# Design review: an antibody Fv against the ETV6 PNT domain

Target, the PNT domain of bovine transcription factor ETV6: ALRMEEDSIRLPAHLRLQPMFWSRDDVAQWLKWAENEFSLRPIDSNTFEMNGKALLLLTKEDFRYRSPHSGDVLYELLQHILKQR

Starting heavy (HC) and light (LC) chains, each numbered sequentially: VH: QVQLVQSGAEVKKPGASVKVSCKASGYTAYNYKINWMRQAPGQGLEWMGWIDLYNGGTTYADKFQGRVTFTLDTSISTAYMELSRLRSDDTAVYYCARTHRLLPFAMLIKWGQGTLVTVSS VL: DVVMTQSPLSLPVTLGQPASISCRSSQSLLNDTMNNYLHWYLQKPGQSPQLLIYLGAIRHWGVPDRFSGSGSGTDFTLKISRVEAEDVGVYYCMQSRQLPYTFGQGTKLEIK

All structures and binding outcomes here were predicted from modeled complexes, not measured.

## Candidate 1

With HC A29->S in CDR-H1, the binder was predicted to bind about as before. Alanine had no steady contact, and serine only grazed target E37 in a shifted pose. The starting sequence remained the working design.

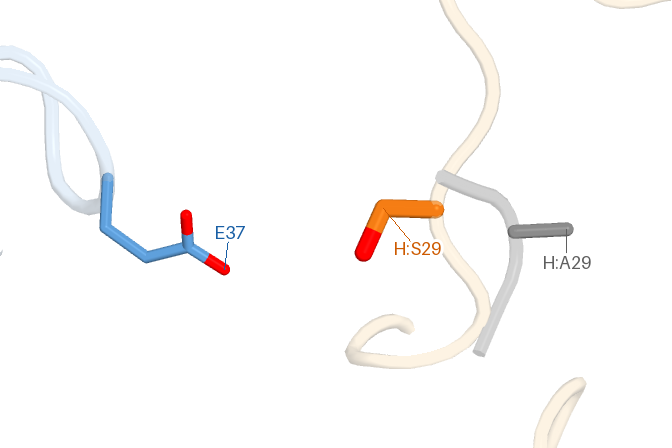
HC A29->S near target E37, with the old binder overlaid on the new pose (old side chain gray, new orange, target blue). Here and below, any dashes link polar atoms that lie close in one sampled model; a bond that most other predictions lack is treated as absent in the text.

## Candidate 2

HC N31->K in CDR-H1 roughly maintained predicted affinity and was not kept. Asparagine had hydrogen-bonded to target R10 and E37. Lysine formed a salt bridge with E37 but lost R10, plausibly an even trade.

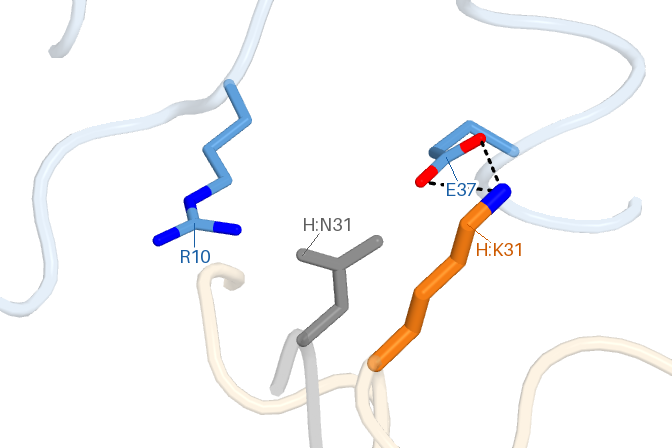
HC N31->K with target R10 and E37.

## Candidate 3

HC N31->Y and Y32->K in CDR-H1, with LC M34->Y in CDR-L1, were computed to be strongly unfavorable and were dropped. HC N31 had bonded to target R10 and E37, HC Y32 had grazed E37, and the LC M34 backbone had bonded to target K60. No reliable pose emerged to show which mutation mattered.

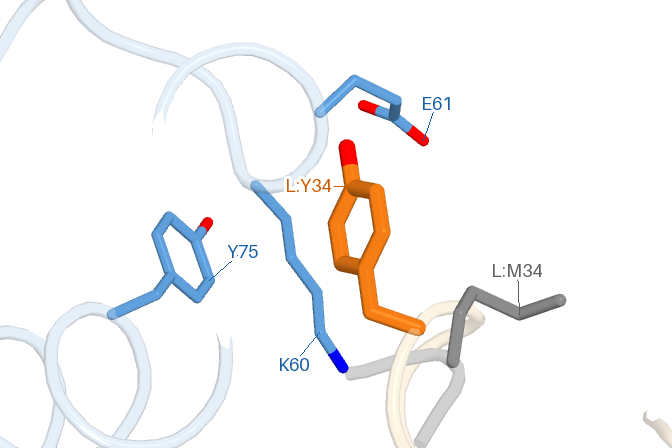
LC M34->Y with target K60, E61 and Y75.

## Candidate 4

HC L102->I in CDR-H3 appeared to have little effect on predicted binding and was set aside. Leucine had packed against target W33 and H80; isoleucine met L77 and H80, adding a backbone hydrogen bond to the latter. This patch seemed to accept either hydrophobic shape.

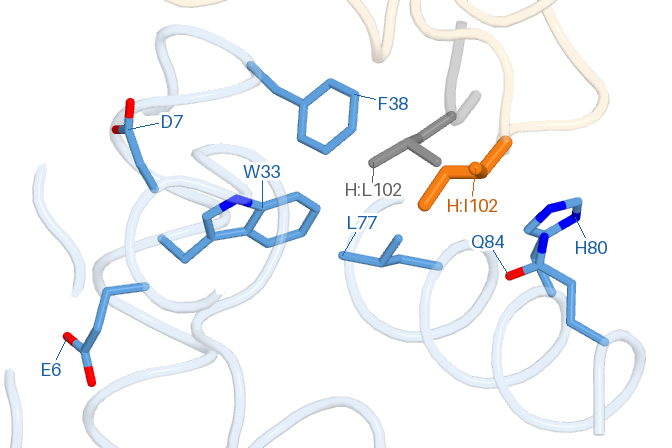
HC L102->I among target W33, F38, L77 and H80.

## Candidate 5

HC Y30->T and K33->L in CDR-H1, with HC L108->S in CDR-H3, made a much stronger predicted binder, which became the working design. Tyrosine had rested on target R10, which threonine only brushed. The other two positions had no steady contact before or after.

The pose shifted: HC Y32 bonded to the target E37 backbone, HC L102 reached target I9 and HC L103 met target E76, while some packing on target W33, D72 and V73 was lost. Better seating of the loops may explain the gain, but no single mutation could be credited.

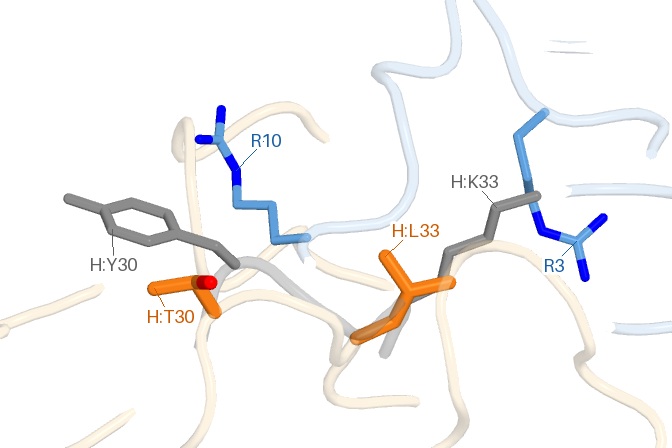
HC Y30->T and K33->L with target R3 and R10.

## Candidate 6

With LC T33->S and Y37->L in CDR-L1, the binder was predicted to bind less readily, and the pair was rejected. Serine kept the hydrogen bond to target E76 and gained a backbone bond to K60, but lost threonine's packing against E76 and Q79. Leucine gave up tyrosine's bond and packing with target E76. Thinning both sets of contacts together may have caused the decline.

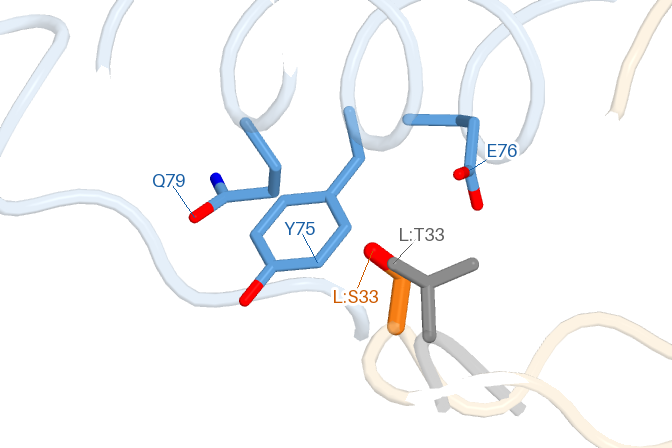
LC T33->S with target Y75, E76 and Q79.

## Candidate 7

HC M107->P in CDR-H3 improved predicted affinity and joined the working design. Methionine had no steady contact, and proline only skimmed target F38, S39 and L40. These contacts explained little; proline may instead have stiffened the loop in a useful shape.

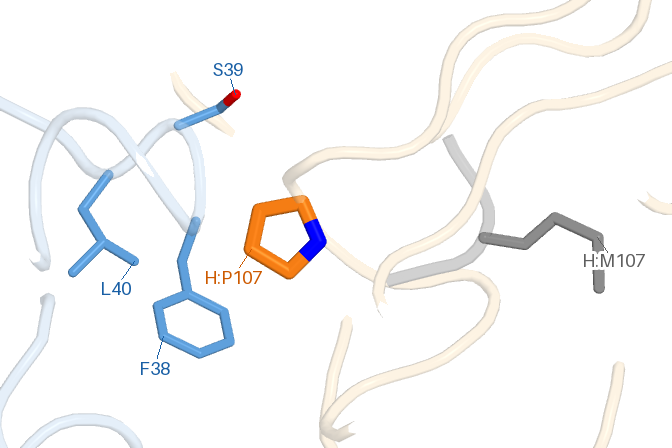
HC M107->P near target F38, S39 and L40, with the old binder overlaid.

## Candidate 8

LC M34->G and N35->S in CDR-L1 were computed to be about neutral and were not kept. Glycine made a backbone bond to target K60, which methionine had only brushed. Serine lost asparagine's bond to the target D72 backbone but preserved those to K60 and E76, suggesting a smaller polar group sufficed.

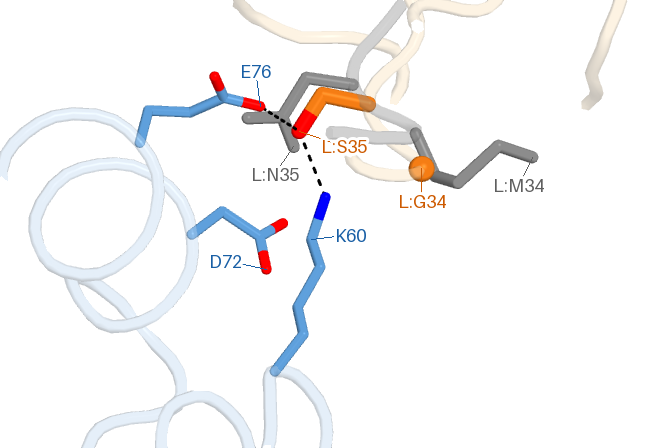
LC M34->G and N35->S with target K60, D72 and E76.

## Candidate 9

LC T33->S with M34->G appeared to impair predicted binding severely and was discarded. Threonine had engaged target K60, Y75, E76 and Q79, while methionine had grazed K60. The new pose was uncertain. Losing a branched residue while introducing glycine next door may have loosened CDR-L1.

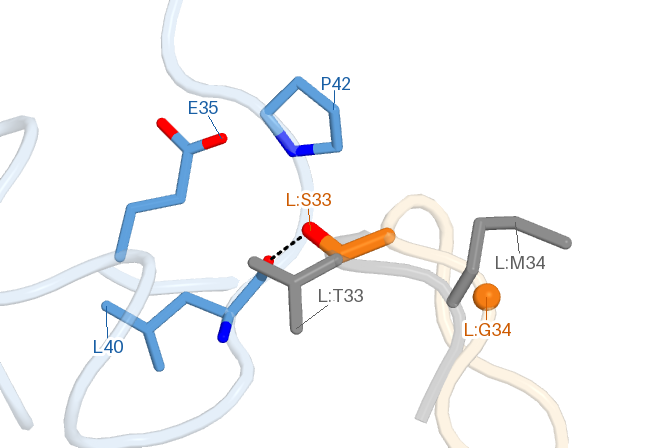
LC T33->S and M34->G near target E35, L40 and P42, with the old binder overlaid.

## Candidate 10

As a variant of the working design, LC T33->S with M34->D was a far weaker predicted binder and was dropped. No dependable pose replaced the old contacts around target K60 and E76. This pair contained no glycine, so glycine's flexibility could not explain both failures.

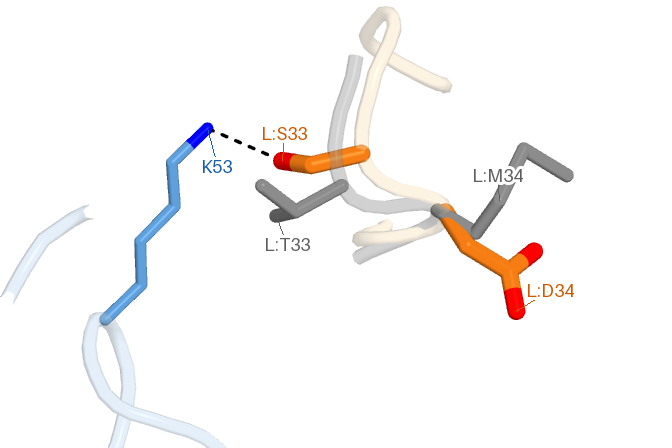
LC T33->S and M34->D near target K53, with the old binder overlaid.

## Candidate 11

With HC Y54->E in CDR-H2, HC S108->L and LC M34->Y, the binder was predicted to bind far less readily, and none was kept. The original residues had touched target R10, F38 and, lightly, K60, respectively. Glutamate might have paired with R10, but the complex was too uncertain to show this or assign blame.

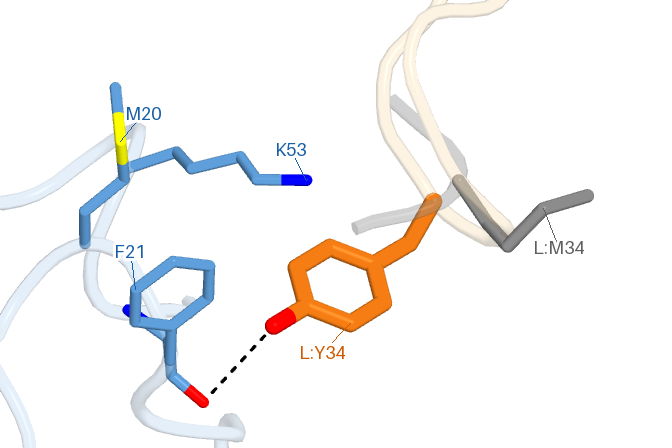
LC M34->Y near target M20, F21 and K53, with the old binder overlaid.

## Candidate 12

LC T33->N in CDR-L1 and W61->Y in CDR-L2 sharply worsened predicted affinity and were rejected. Threonine had fitted against the target helix around E76, and tryptophan had covered target R41 and P42. Either fit could have suffered, but no trustworthy pose distinguished them.

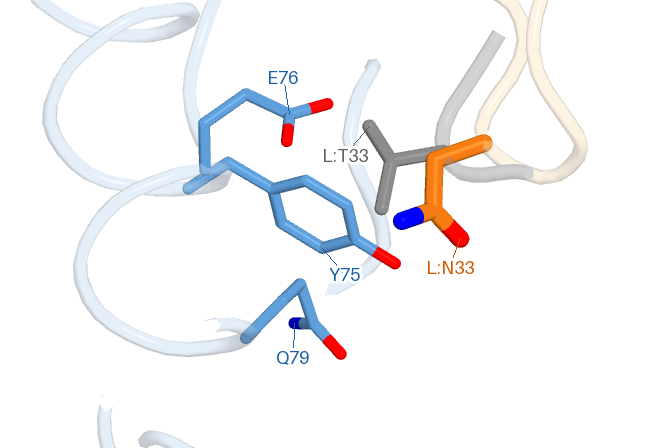
LC T33->N near target Y75, E76 and Q79, with the old binder overlaid.

## Candidate 13

HC H100->M and P107->R in CDR-H3, with LC D32->Y in CDR-L1, were modeled as highly unfavorable and were discarded. Histidine had bonded to target E37 and packed against F38, proline had skimmed F38 through L40, and aspartate had formed a salt bridge with target K83. The loss of polar pairing or loop restraint could have contributed; the new pose was unreliable.

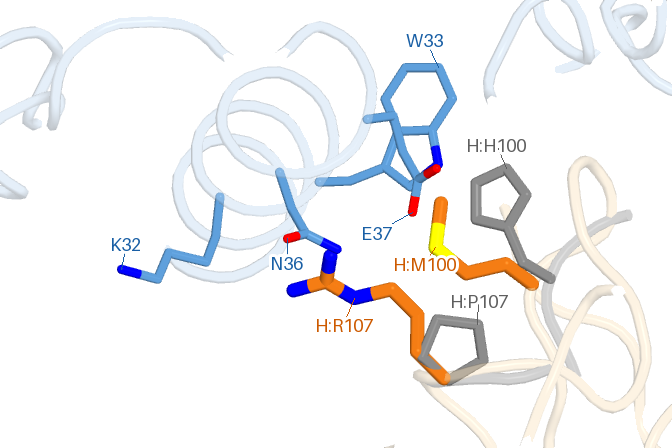
HC H100->M and P107->R near target K32, W33, N36 and E37, with the old binder overlaid.

## Candidate 14

HC L102->I, HC P107->G and LC T33->S appeared to leave predicted binding about level and were not adopted. Isoleucine exchanged target L77 for D7, and glycine, like proline, grazed target F38 and S39. Serine lost target Q79 but held K60, Y75 and E76. It was therefore tolerable in this combination, which retained LC M34 and Y37.

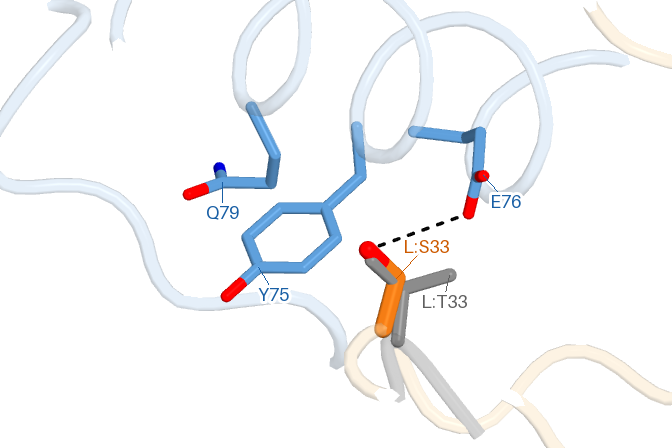
LC T33->S with target Y75, E76 and Q79.

## Candidate 15

LC W61->M alone made a much weaker predicted binder and was rejected. Tryptophan had lain against target R41 and P42, and methionine yielded no credible pose. A broad, flat ring probably suited the arginine and proline surfaces better than a flexible chain. Losing it may also have hurt candidate 12.

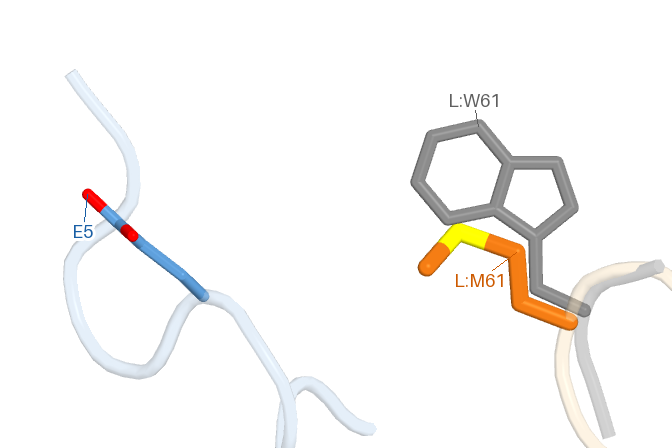
LC W61->M near target E5, with the old binder overlaid.

## Candidate 16

With HC N31->W and H100->I, the binder was expected to bind far less readily, so the working design stood. Both original residues had hydrogen-bonded to target E37, and asparagine also to the R10 backbone. Hydrophobic replacements may have left E37 short of partners, though the pose was too uncertain to confirm it.

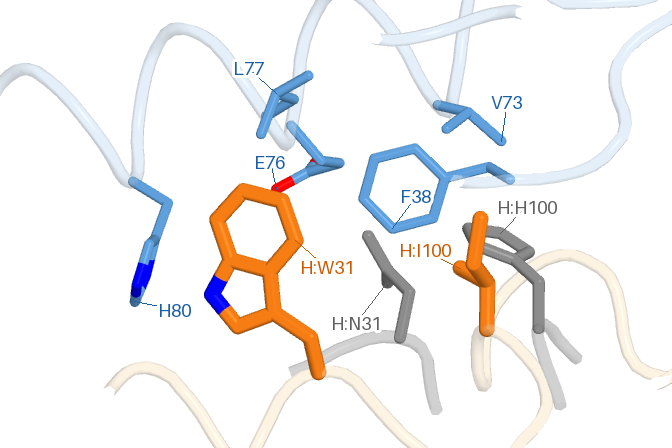
HC N31->W and H100->I near target F38, V73, E76, L77 and H80, with the old binder overlaid.

## Candidate 17

HC L33->Y and L102->I roughly maintained predicted affinity and were not carried forward. Tyrosine hydrogen-bonded to target D7 where leucine had made no steady contact, and isoleucine preserved packing against target I9, F38, L77 and H80. Loss of the HC Y32 bond to the target E37 backbone may have offset the addition.

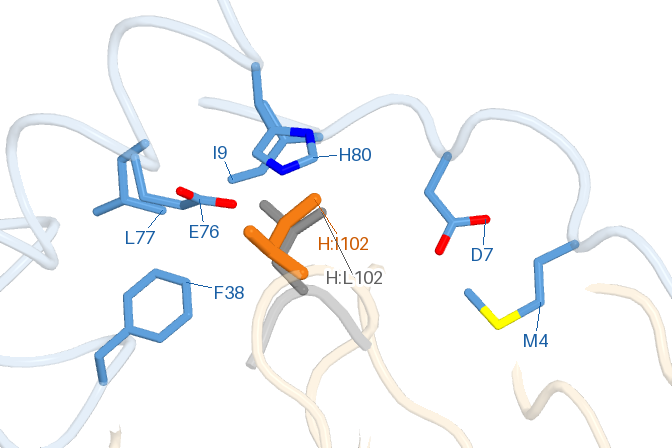
HC L102->I among target I9, F38, L77 and H80.

## Candidate 18

HC L102->I with LC Y37->L was computed to be slightly favorable, and both entered the working design. Isoleucine kept target I9, F38 and H80 but lost L77. Leucine again surrendered tyrosine's contacts with target E76, but this time LC T33 remained and HC L103 gained packing there. That may have compensated, though the small gain could not be assigned to either mutation.

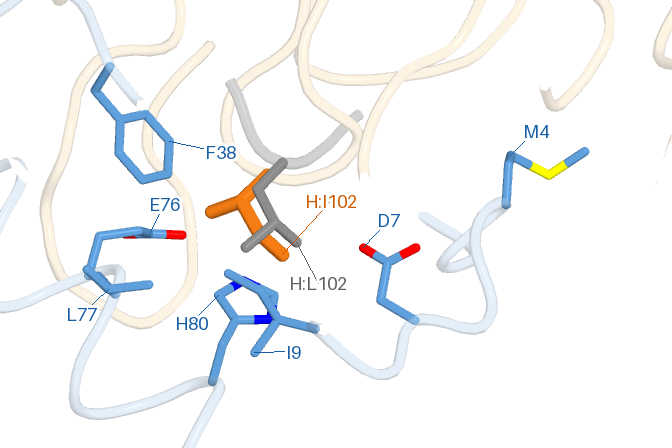
HC L102->I among target I9, F38, E76, L77 and H80.

## Candidate 19

LC M34->G appeared to have little effect on predicted binding and was not kept. Methionine's packing against target K60 dwindled to a light touch, and LC T33 lost its backbone bond there. New packing of HC P107 on target V73 and LC I58 on target D72 possibly balanced this.

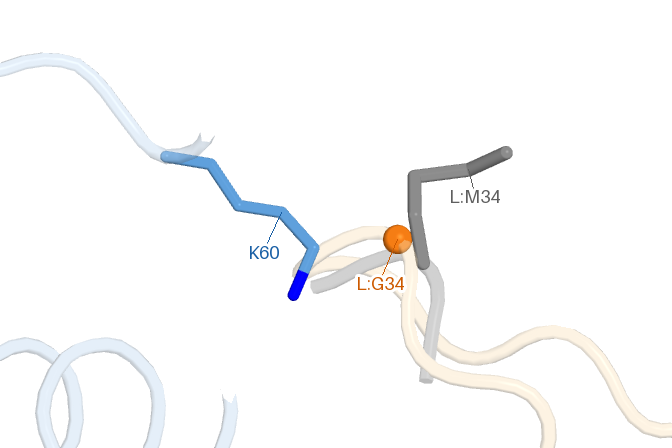
LC M34->G beside target K60.

## The final design and what the target favored

Candidate 18 was the best overall, with far better predicted binding than the start. It carried HC Y30->T, K33->L, L102->I, M107->P and L108->S, plus LC Y37->L.

Final sequence: VH: QVQLVQSGAEVKKPGASVKVSCKASGYTATNYLINWMRQAPGQGLEWMGWIDLYNGGTTYADKFQGRVTFTLDTSISTAYMELSRLRSDDTAVYYCARTHRILPFAPSIKWGQGTLVTVSS VL: DVVMTQSPLSLPVTLGQPASISCRSSQSLLNDTMNNLLHWYLQKPGQSPQLLIYLGAIRHWGVPDRFSGSGSGTDFTLKISRVEAEDVGVYYCMQSRQLPYTFGQGTKLEIK

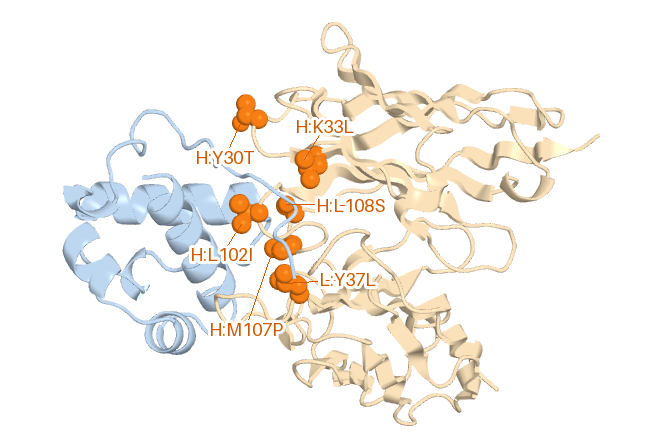
The final complex, with the target pale blue, the binder pale orange and side chains differing from the start as orange spheres.

On the heavy chain, the predictions favored hydrogen-bonding partners for target E37 at HC N31 and H100, and leucine or isoleucine at HC 102 against target I9, F38 and H80. HC T30 and Y54 packed against target R10. Proline was preferred to methionine at HC 107, beside target F38 and L40, and HC T30, L33 and S108 were favored as a set.

On the light chain, they favored tryptophan at LC 61 over target R41 and P42, and small polar residues at LC 33 and 35 for target K60 and E76, with threonine the safer choice at 33.

The predictions argued against replacing LC W61, making HC N31 and H100 both hydrophobic, or mutating LC T33 and M34 together. LC T33->S and M34->G were each tolerated elsewhere yet sharply reduced predicted binding as a pair, so separate tolerance was a poor guide to combining them.